Interviewer: A tyrosine stands out on one helix of our target, an AlpA family phage regulatory protein from a Pseudomonadota bacterium. The binder is a nanobody, and both chains are numbered sequentially.

Target: MNGREREMEAERVLVRLPGVIRMTGLGRSTIYRLMAERKFPAPVKLAELLNGWRAADLAEWCDARRSSAGH

Starting nanobody: QVQLVESGGGLVQAGGSLRLSCVVSGSISSAYIMGWYRQAPGKQRELVAAITSDGFPVYVDSVKGRFTISKDNAKKTVYLQMNSLKPEDTADYFCNLGLYGSPTAEVWGQGTQVTVSS

Computed backbone of the complex, before any changes:
Amino acid sequence: MNGREREMEAERVLVRLPGVIRMTGLGRSTIYRLMAERKFPAPVKLAELLNGWRAADLAEWCDARRSSAGH
Amino acid sequence: QVQLVESGGGLVQAGGSLRLSCVVSGSISSAYIMGWYRQAPGKQRELVAAITSDGFPVYVDSVKGRFTISKDNAKKTVYLQMNSLKPEDTADYFCNLGLYGSPTAEVWGQGTQVTVSS
């Protein structure tokens, strides 16, 4: 990863659905189902009818699964 | 503010069908997920099916292939078509709307009872 690519990732606080899929390994249907079950981080509004997820919230969600699995 | 009005519940024989409707009143300017949840006596409320504002449906495994969620944007209505009903589908069915961008912006309907007799 070169410095420009790392800077772009570091400057992004919000992640759209393709990035959520990459970070979590979950499919679109599973993500929406977990959201509906209140078992996934809620997105935040970026603009009218446009949402994204905080990368920190996704990381925390992923870490909680690792911690549970790592026992 | 946004309100949800449910209809379509009732008593039906096993193998029968019902269609639930959830009419949204008010204006929605955010992306959303609308869905149907159910609660049987002595059990916790559980997701049945949901649909996003752009029309993507999701289902729990127990209803997949039997229930269909859909929406009519012109009527601001979300439907749940329930086919091949079983006694274990008996529950109070609740409509829910979750507005993205506001963690406290969640609206529930009052519920509609579905009773499936054997």

How do they meet?

Designer: Every structure and binding effect here is a prediction, and nothing has been measured. That tyrosine, target Tyr32, lies against the binder's Thr52 and Phe56. Binder Ile33 and Tyr100 touch target Met35, while binder Asn96 and Glu106 engage target Arg38. Each mutant is compared with the parent, the best design so far.

Interviewer: What happens with F56I and N96Y?

Designer: The mutant is far inferior by the score, with no reliable pose. In the parent, Phe56 in CDR2 covers target Arg28, Ser29 and Tyr32, and Asn96 in CDR3 hydrogen-bonds to target Arg38. Either loss could matter.

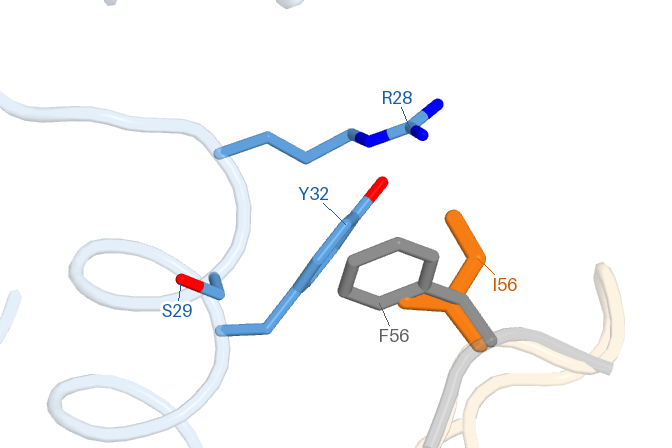
F56I near target Arg28, Ser29 and Tyr32, with the old side chain gray, the new one orange and target residues blue. Here and below, any dashes link polar atoms that lie close in one sampled model; the text follows the consensus of the predictions, so the two can differ.

Interviewer: And I33M, in CDR1?

Designer: It is predicted to strengthen binding greatly, and becomes the parent. Isoleucine touches only target Met35, whereas methionine also reaches target Tyr32 and Ala36. A longer, flexible, unbranched chain probably fits this helix face better. The binder's own Tyr32 also settles against target Met35, Ala42 and Pro43.

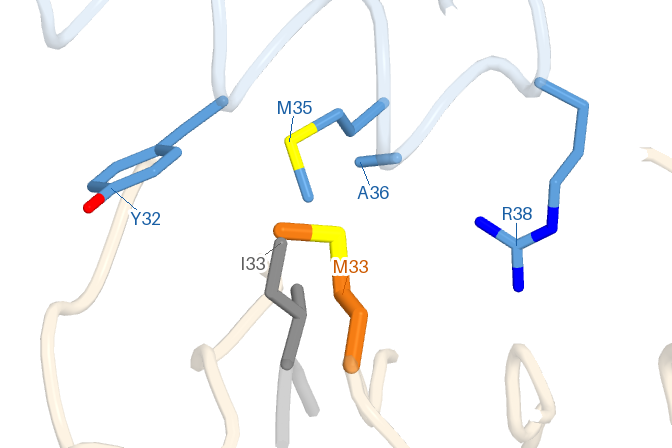
I33M with target Tyr32, Met35, Ala36 and Arg38.

Interviewer: F56E with Y100L?

Designer: By the score, far inferior. Glu56 forms a salt bridge with target Arg28, but the pose shifts. In CDR3, Tyr100 rests on target Pro43, Val44 and Lys45 and hydrogen-bonds to Asn51, while leucine only grazes that area. The charge pair seemingly cannot replace the lost rings.

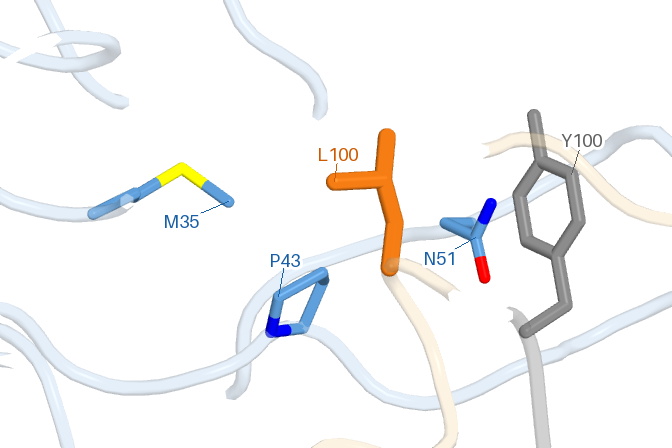
Y100L near target Met35, Pro43 and Asn51, with the old binder laid onto the new pose.

Interviewer: Y32L, D54N and Y59F?

Designer: Together they are predicted to weaken binding. Leu32 keeps target Met35 and Pro43 but loses Ala42. In CDR2, Asn54 gives up the aspartate's contact with target Leu49, and Phe59 loses a backbone hydrogen bond to target Arg33. Their shares can't be separated.

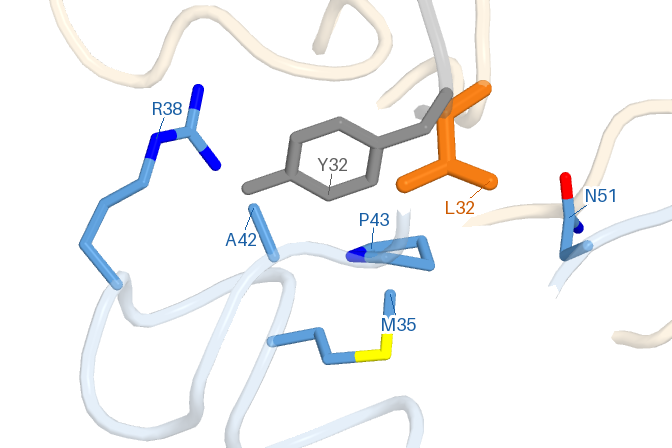
Y32L with target Met35, Arg38, Ala42, Pro43 and Asn51.

Interviewer: What about M33D, T52V and D54G?

Designer: That mutant is far inferior by the score and has no dependable pose. The parent's residues touch target Tyr32, Met35, Ala36 and Leu49. Burying aspartate on methionine's nonpolar patch is plausibly costly, though the other mutations may contribute.

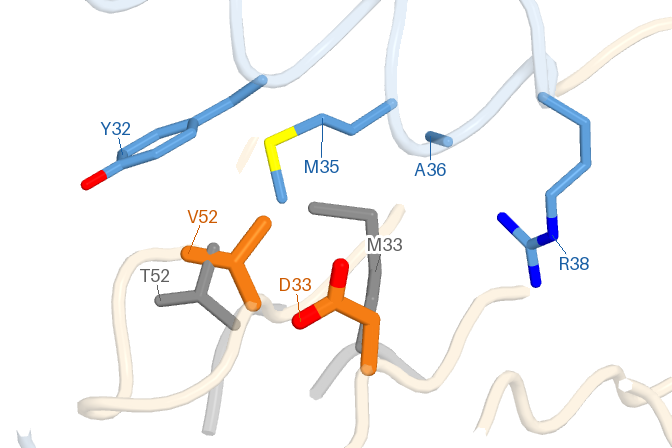
M33D and T52V, laid onto the parent's pose, near target Tyr32, Met35, Ala36 and Arg38.

Interviewer: G98D plus Y100S, both in CDR3?

Designer: Predicted binding weakens. Asp98 makes a salt bridge to target Arg38, which glycine hardly reaches. But little Ser100 only brushes target Pro43, Val44 and Lys45 and loses the bond to Asn51, which probably outweighs the gain.

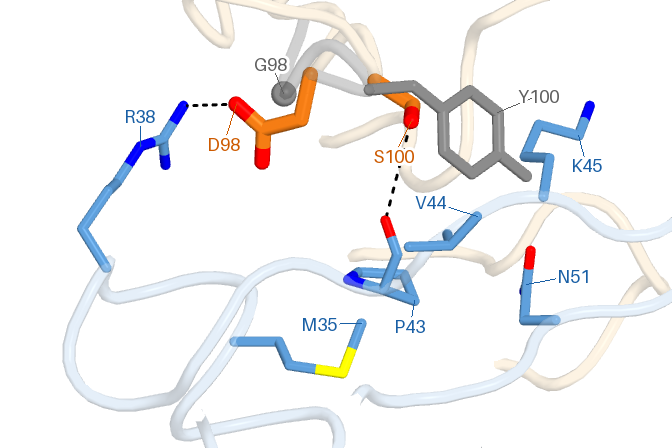
Y100S and G98D with target Met35, Arg38, Pro43, Val44, Lys45 and Asn51.

Interviewer: M33I together with F56Y?

Designer: The pair is predicted to weaken binding sharply. Tyr56 keeps target Arg28 and Tyr32 and adds a hydrogen bond to Ser29. Ile33, though, holds only target Ala36, losing Tyr32 and Met35. I suspect position 33, given what methionine achieves alone.

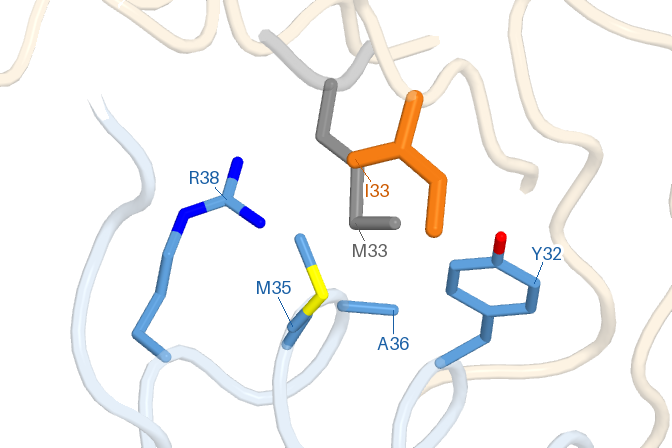
M33I with target Tyr32, Met35, Ala36 and Arg38.

Interviewer: How do Y32T, F56W and G98L fare?

Designer: They are superior by the score, and all carry forward. Leu98 fills space that glycine leaves against target Met35, Arg38 and Ala42. Thr32 keeps only target Pro43, perhaps making room for the leucine. Trp56 offers a broader ring to target Arg28 and Tyr32. The credit belongs to the set.

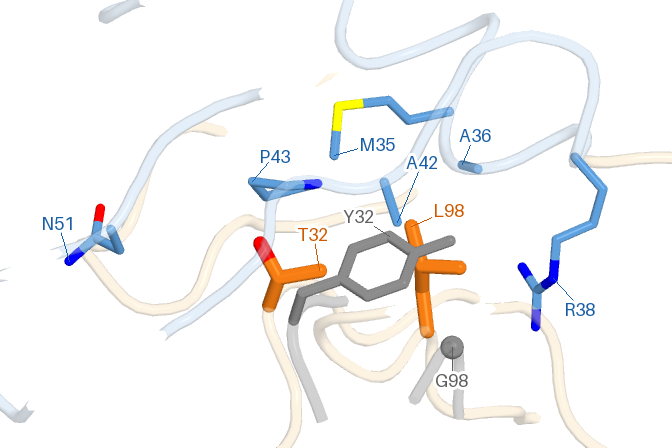
Y32T and G98L with target Met35, Ala36, Arg38, Ala42, Pro43 and Asn51.

Interviewer: S53D, in CDR2?

Designer: The score is essentially unchanged, so the parent stays. Serine has no lasting contact, and aspartate merely skims target Lys45, apparently too loosely for the opposite charges to help.

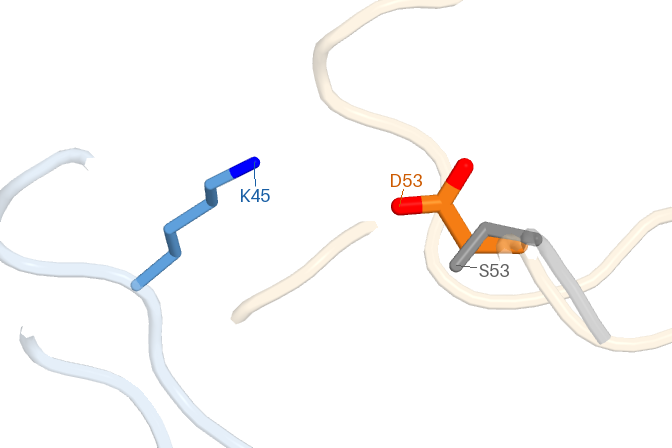
S53D beside target Lys45.

Interviewer: Y100F and G101R?

Designer: These are predicted to weaken binding. Phe100 retains the packing on target Pro43, Val44 and Lys45. Arg101 keeps glycine's backbone bond to target Pro43 and gains a salt bridge to Asp57, but sits near the positive Arg54. That repulsion or the missing tyrosine hydroxyl could be responsible.

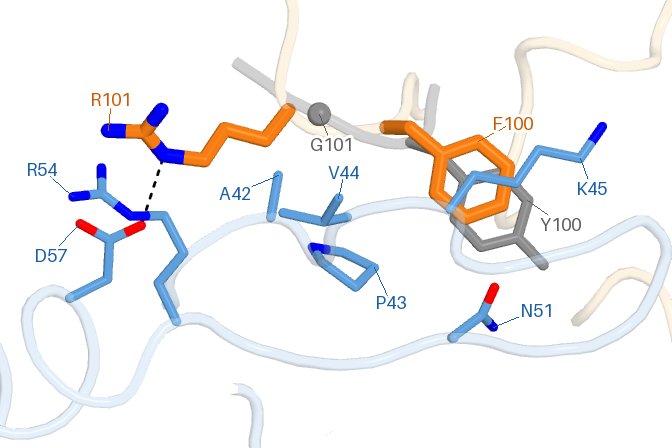
Y100F and G101R with target Ala42, Pro43, Val44, Lys45, Asn51, Arg54 and Asp57.

Interviewer: L98I with Y100D?

Designer: Far inferior by the score. Ile98 trades target Met35, Arg38 and Ala42 for Ala36, and Asp100 keeps only target Lys45. Branching near the backbone and a short, charged chain may both leave this surface poorly covered.

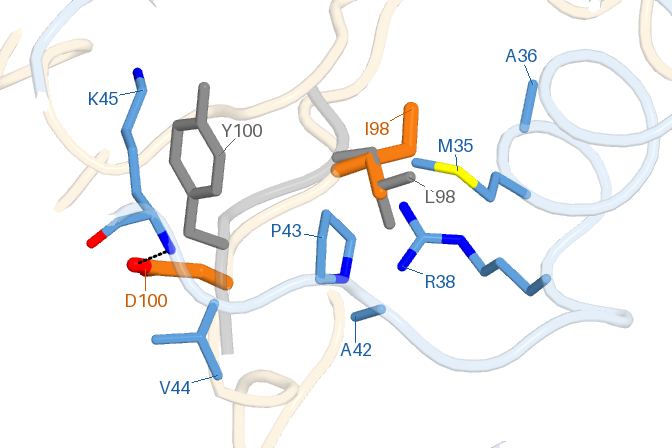
Y100D and L98I with target Met35, Ala36, Arg38, Ala42, Pro43, Val44 and Lys45.

Interviewer: L99E by itself?

Designer: It is predicted to weaken binding. Leucine just grazes target Ala42, and glutamate finds no steady partner. The effect may be indirect, through CDR3's shape, since binder Leu97 loses its backbone bond to target Arg38 and Leu98 leaves target Met35.

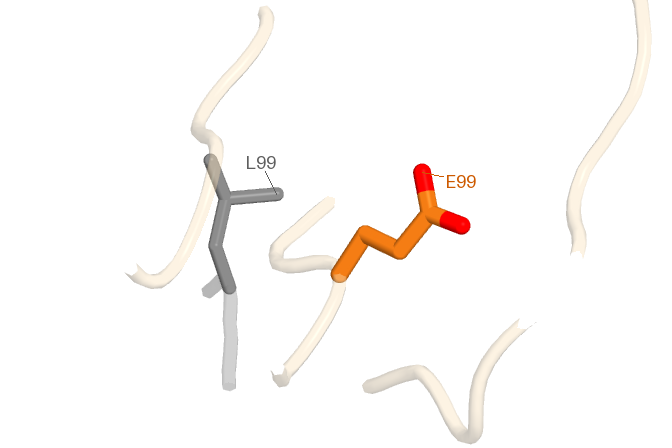
L99E, with no target residue close enough to draw.

Interviewer: And M33I alone, in this parent?

Designer: A large weakening of binding is predicted. Isoleucine keeps target Met35 but loses Tyr32 and Ala36, and binder Thr32 and Leu98 shed contacts too. With the mutation isolated, methionine's reach looks important in this background as well.

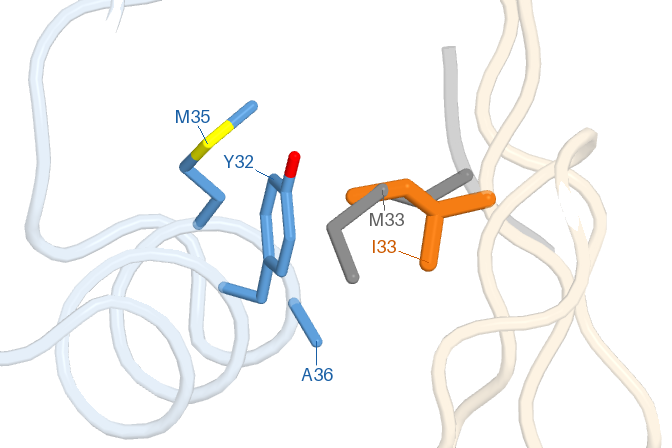
M33I with target Tyr32, Met35 and Ala36.

Interviewer: A50G and T52I, in CDR2?

Designer: The mutant is about level by the score and isn't kept. Gly50 loses only a faint touch on target Ala36, and Ile52 lies on target Tyr32 as threonine does, so the threonine hydroxyl seems dispensable.

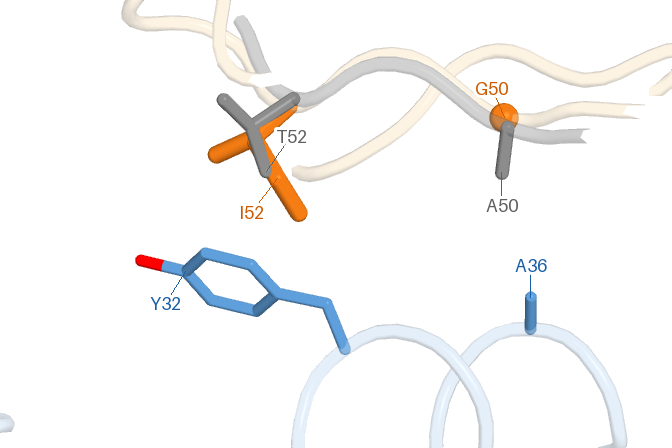
T52I and A50G with target Tyr32 and Ala36.

Interviewer: L99F with T104A?

Designer: This pair is predicted to strengthen binding, giving a new parent. Direct contacts don't explain it: Phe99 only skims target Ala42, as leucine does, and Ala104 adds a similarly faint touch where threonine has none. CDR3 may settle differently, as binder Tyr100 gains target Asn51 and Ser102 bonds to target Asp57, although Leu98 loses some packing.

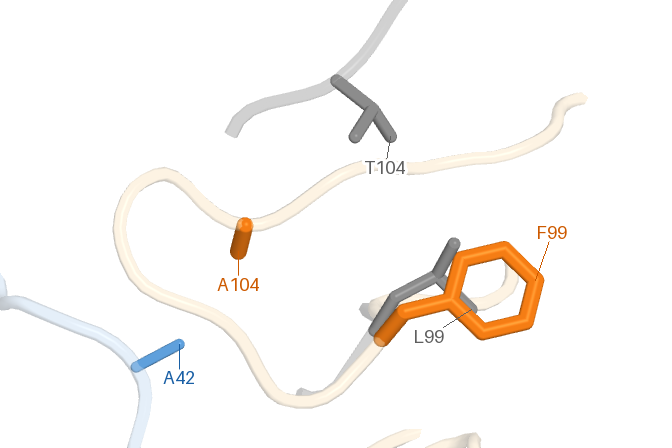
L99F and T104A near target Ala42.

Interviewer: Y100G and E106T?

Designer: By the score, they are far inferior. Glycine gives up nearly all of the ring's packing on target Pro43, Val44, Lys45 and Asn51. Thr106, also in CDR3, cannot keep glutamate's salt bridge to target Arg38. Both losses probably count.

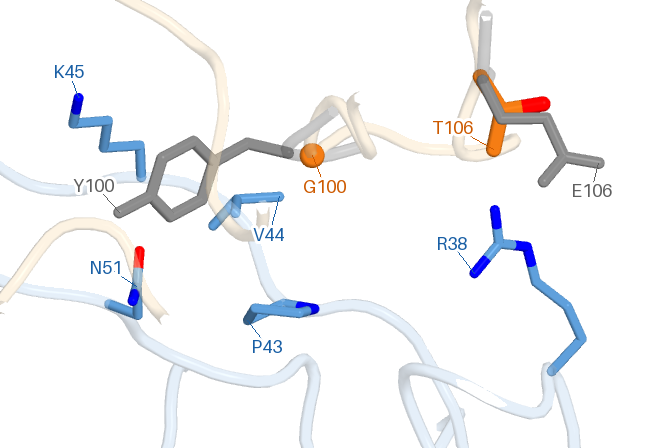
Y100G and E106T with target Arg38, Pro43, Val44, Lys45 and Asn51.

Interviewer: T32Y, V58Y and F99L?

Designer: Binding is predicted to weaken greatly. Binder Tyr32 adds target Met35 and Ala42, Tyr58 in CDR2 adds target Arg33, and Leu99 loses a light touch on Ala42. Yet framework Tyr37 and Leu47 lose contacts with target Ala36, Glu37 and Arg38, so the extra bulk may pry the framework away.

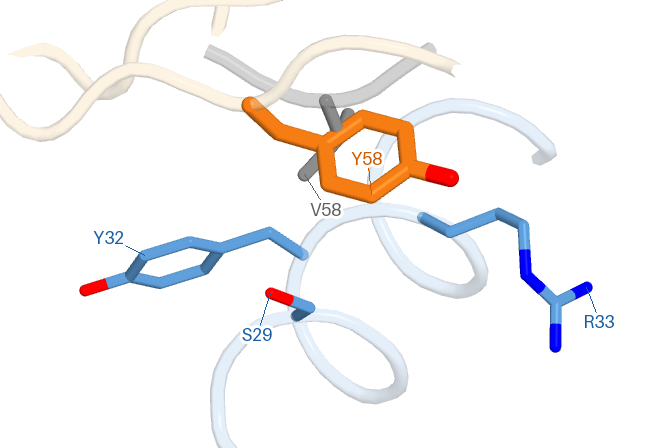
V58Y with target Ser29, Tyr32 and Arg33.

Interviewer: V58Q, N96D and Y100A?

Designer: Far inferior by the score, and no trustworthy pose emerges. The mutations disturb Val58 on target Ser29 and Tyr32, Asn96's bond to target Arg38, and Tyr100's broad packing. Aspartate might suit an arginine, but this mutant can't tell us.

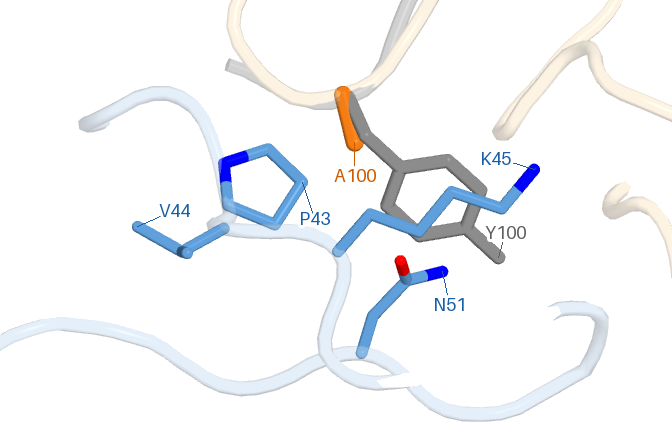
Y100A near target Pro43, Val44, Lys45 and Asn51.

Interviewer: What does T32Y do alone?

Designer: It is predicted to weaken binding. Tyrosine touches target Met35, Ala42 and Pro43, where threonine touches only Pro43. But binder Tyr37 and Trp56 lose hydrogen bonds to target Arg38 and Ser29, respectively. With Leu98 present, the ring may crowd the interface.

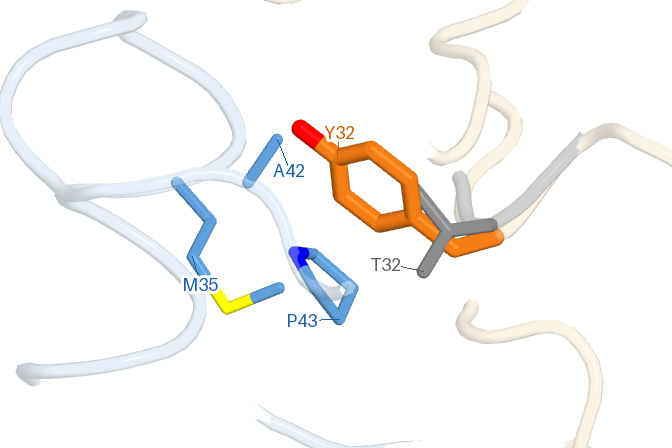
T32Y with target Met35, Ala42 and Pro43.

Interviewer: Which design comes out best overall?

Designer: The one carrying Y32T, I33M, F56W, G98L, L99F and T104A. It is far superior to the start by the score, and its interface is confidently predicted.

Final nanobody: QVQLVESGGGLVQAGGSLRLSCVVSGSISSATMMGWYRQAPGKQRELVAAITSDGWPVYVDSVKGRFTISKDNAKKTVYLQMNSLKPEDTADYFCNLLFYGSPAAEVWGQGTQVTVSS

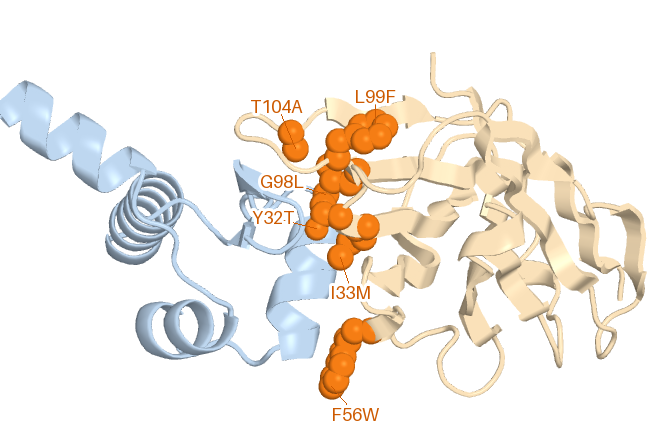
The final complex, with the target pale blue, the binder pale orange and the side chains that differ from the start as orange spheres.

Interviewer: So what does this target want from a binder?

Designer: Most clearly, the predictions favor methionine at binder position 33, spanning target Tyr32, Met35 and Ala36. They also favor an aromatic ring at 56 against target Arg28 and Tyr32, and tyrosine at 100 along target Pro43, Val44, Lys45 and Asn51, though neither position is changed alone. Target Arg38 is best served by the polar Tyr37, Asn96 and Glu106, with Leu98 packed alongside. In that setting, position 32 prefers small threonine, and 99 a hydrophobic residue.

They disfavor isoleucine at 33, glutamate at 99, smaller side chains at 100, and added bulk that unseats neighboring contacts. New salt bridges bring no net gain in mutants that also give up close packing.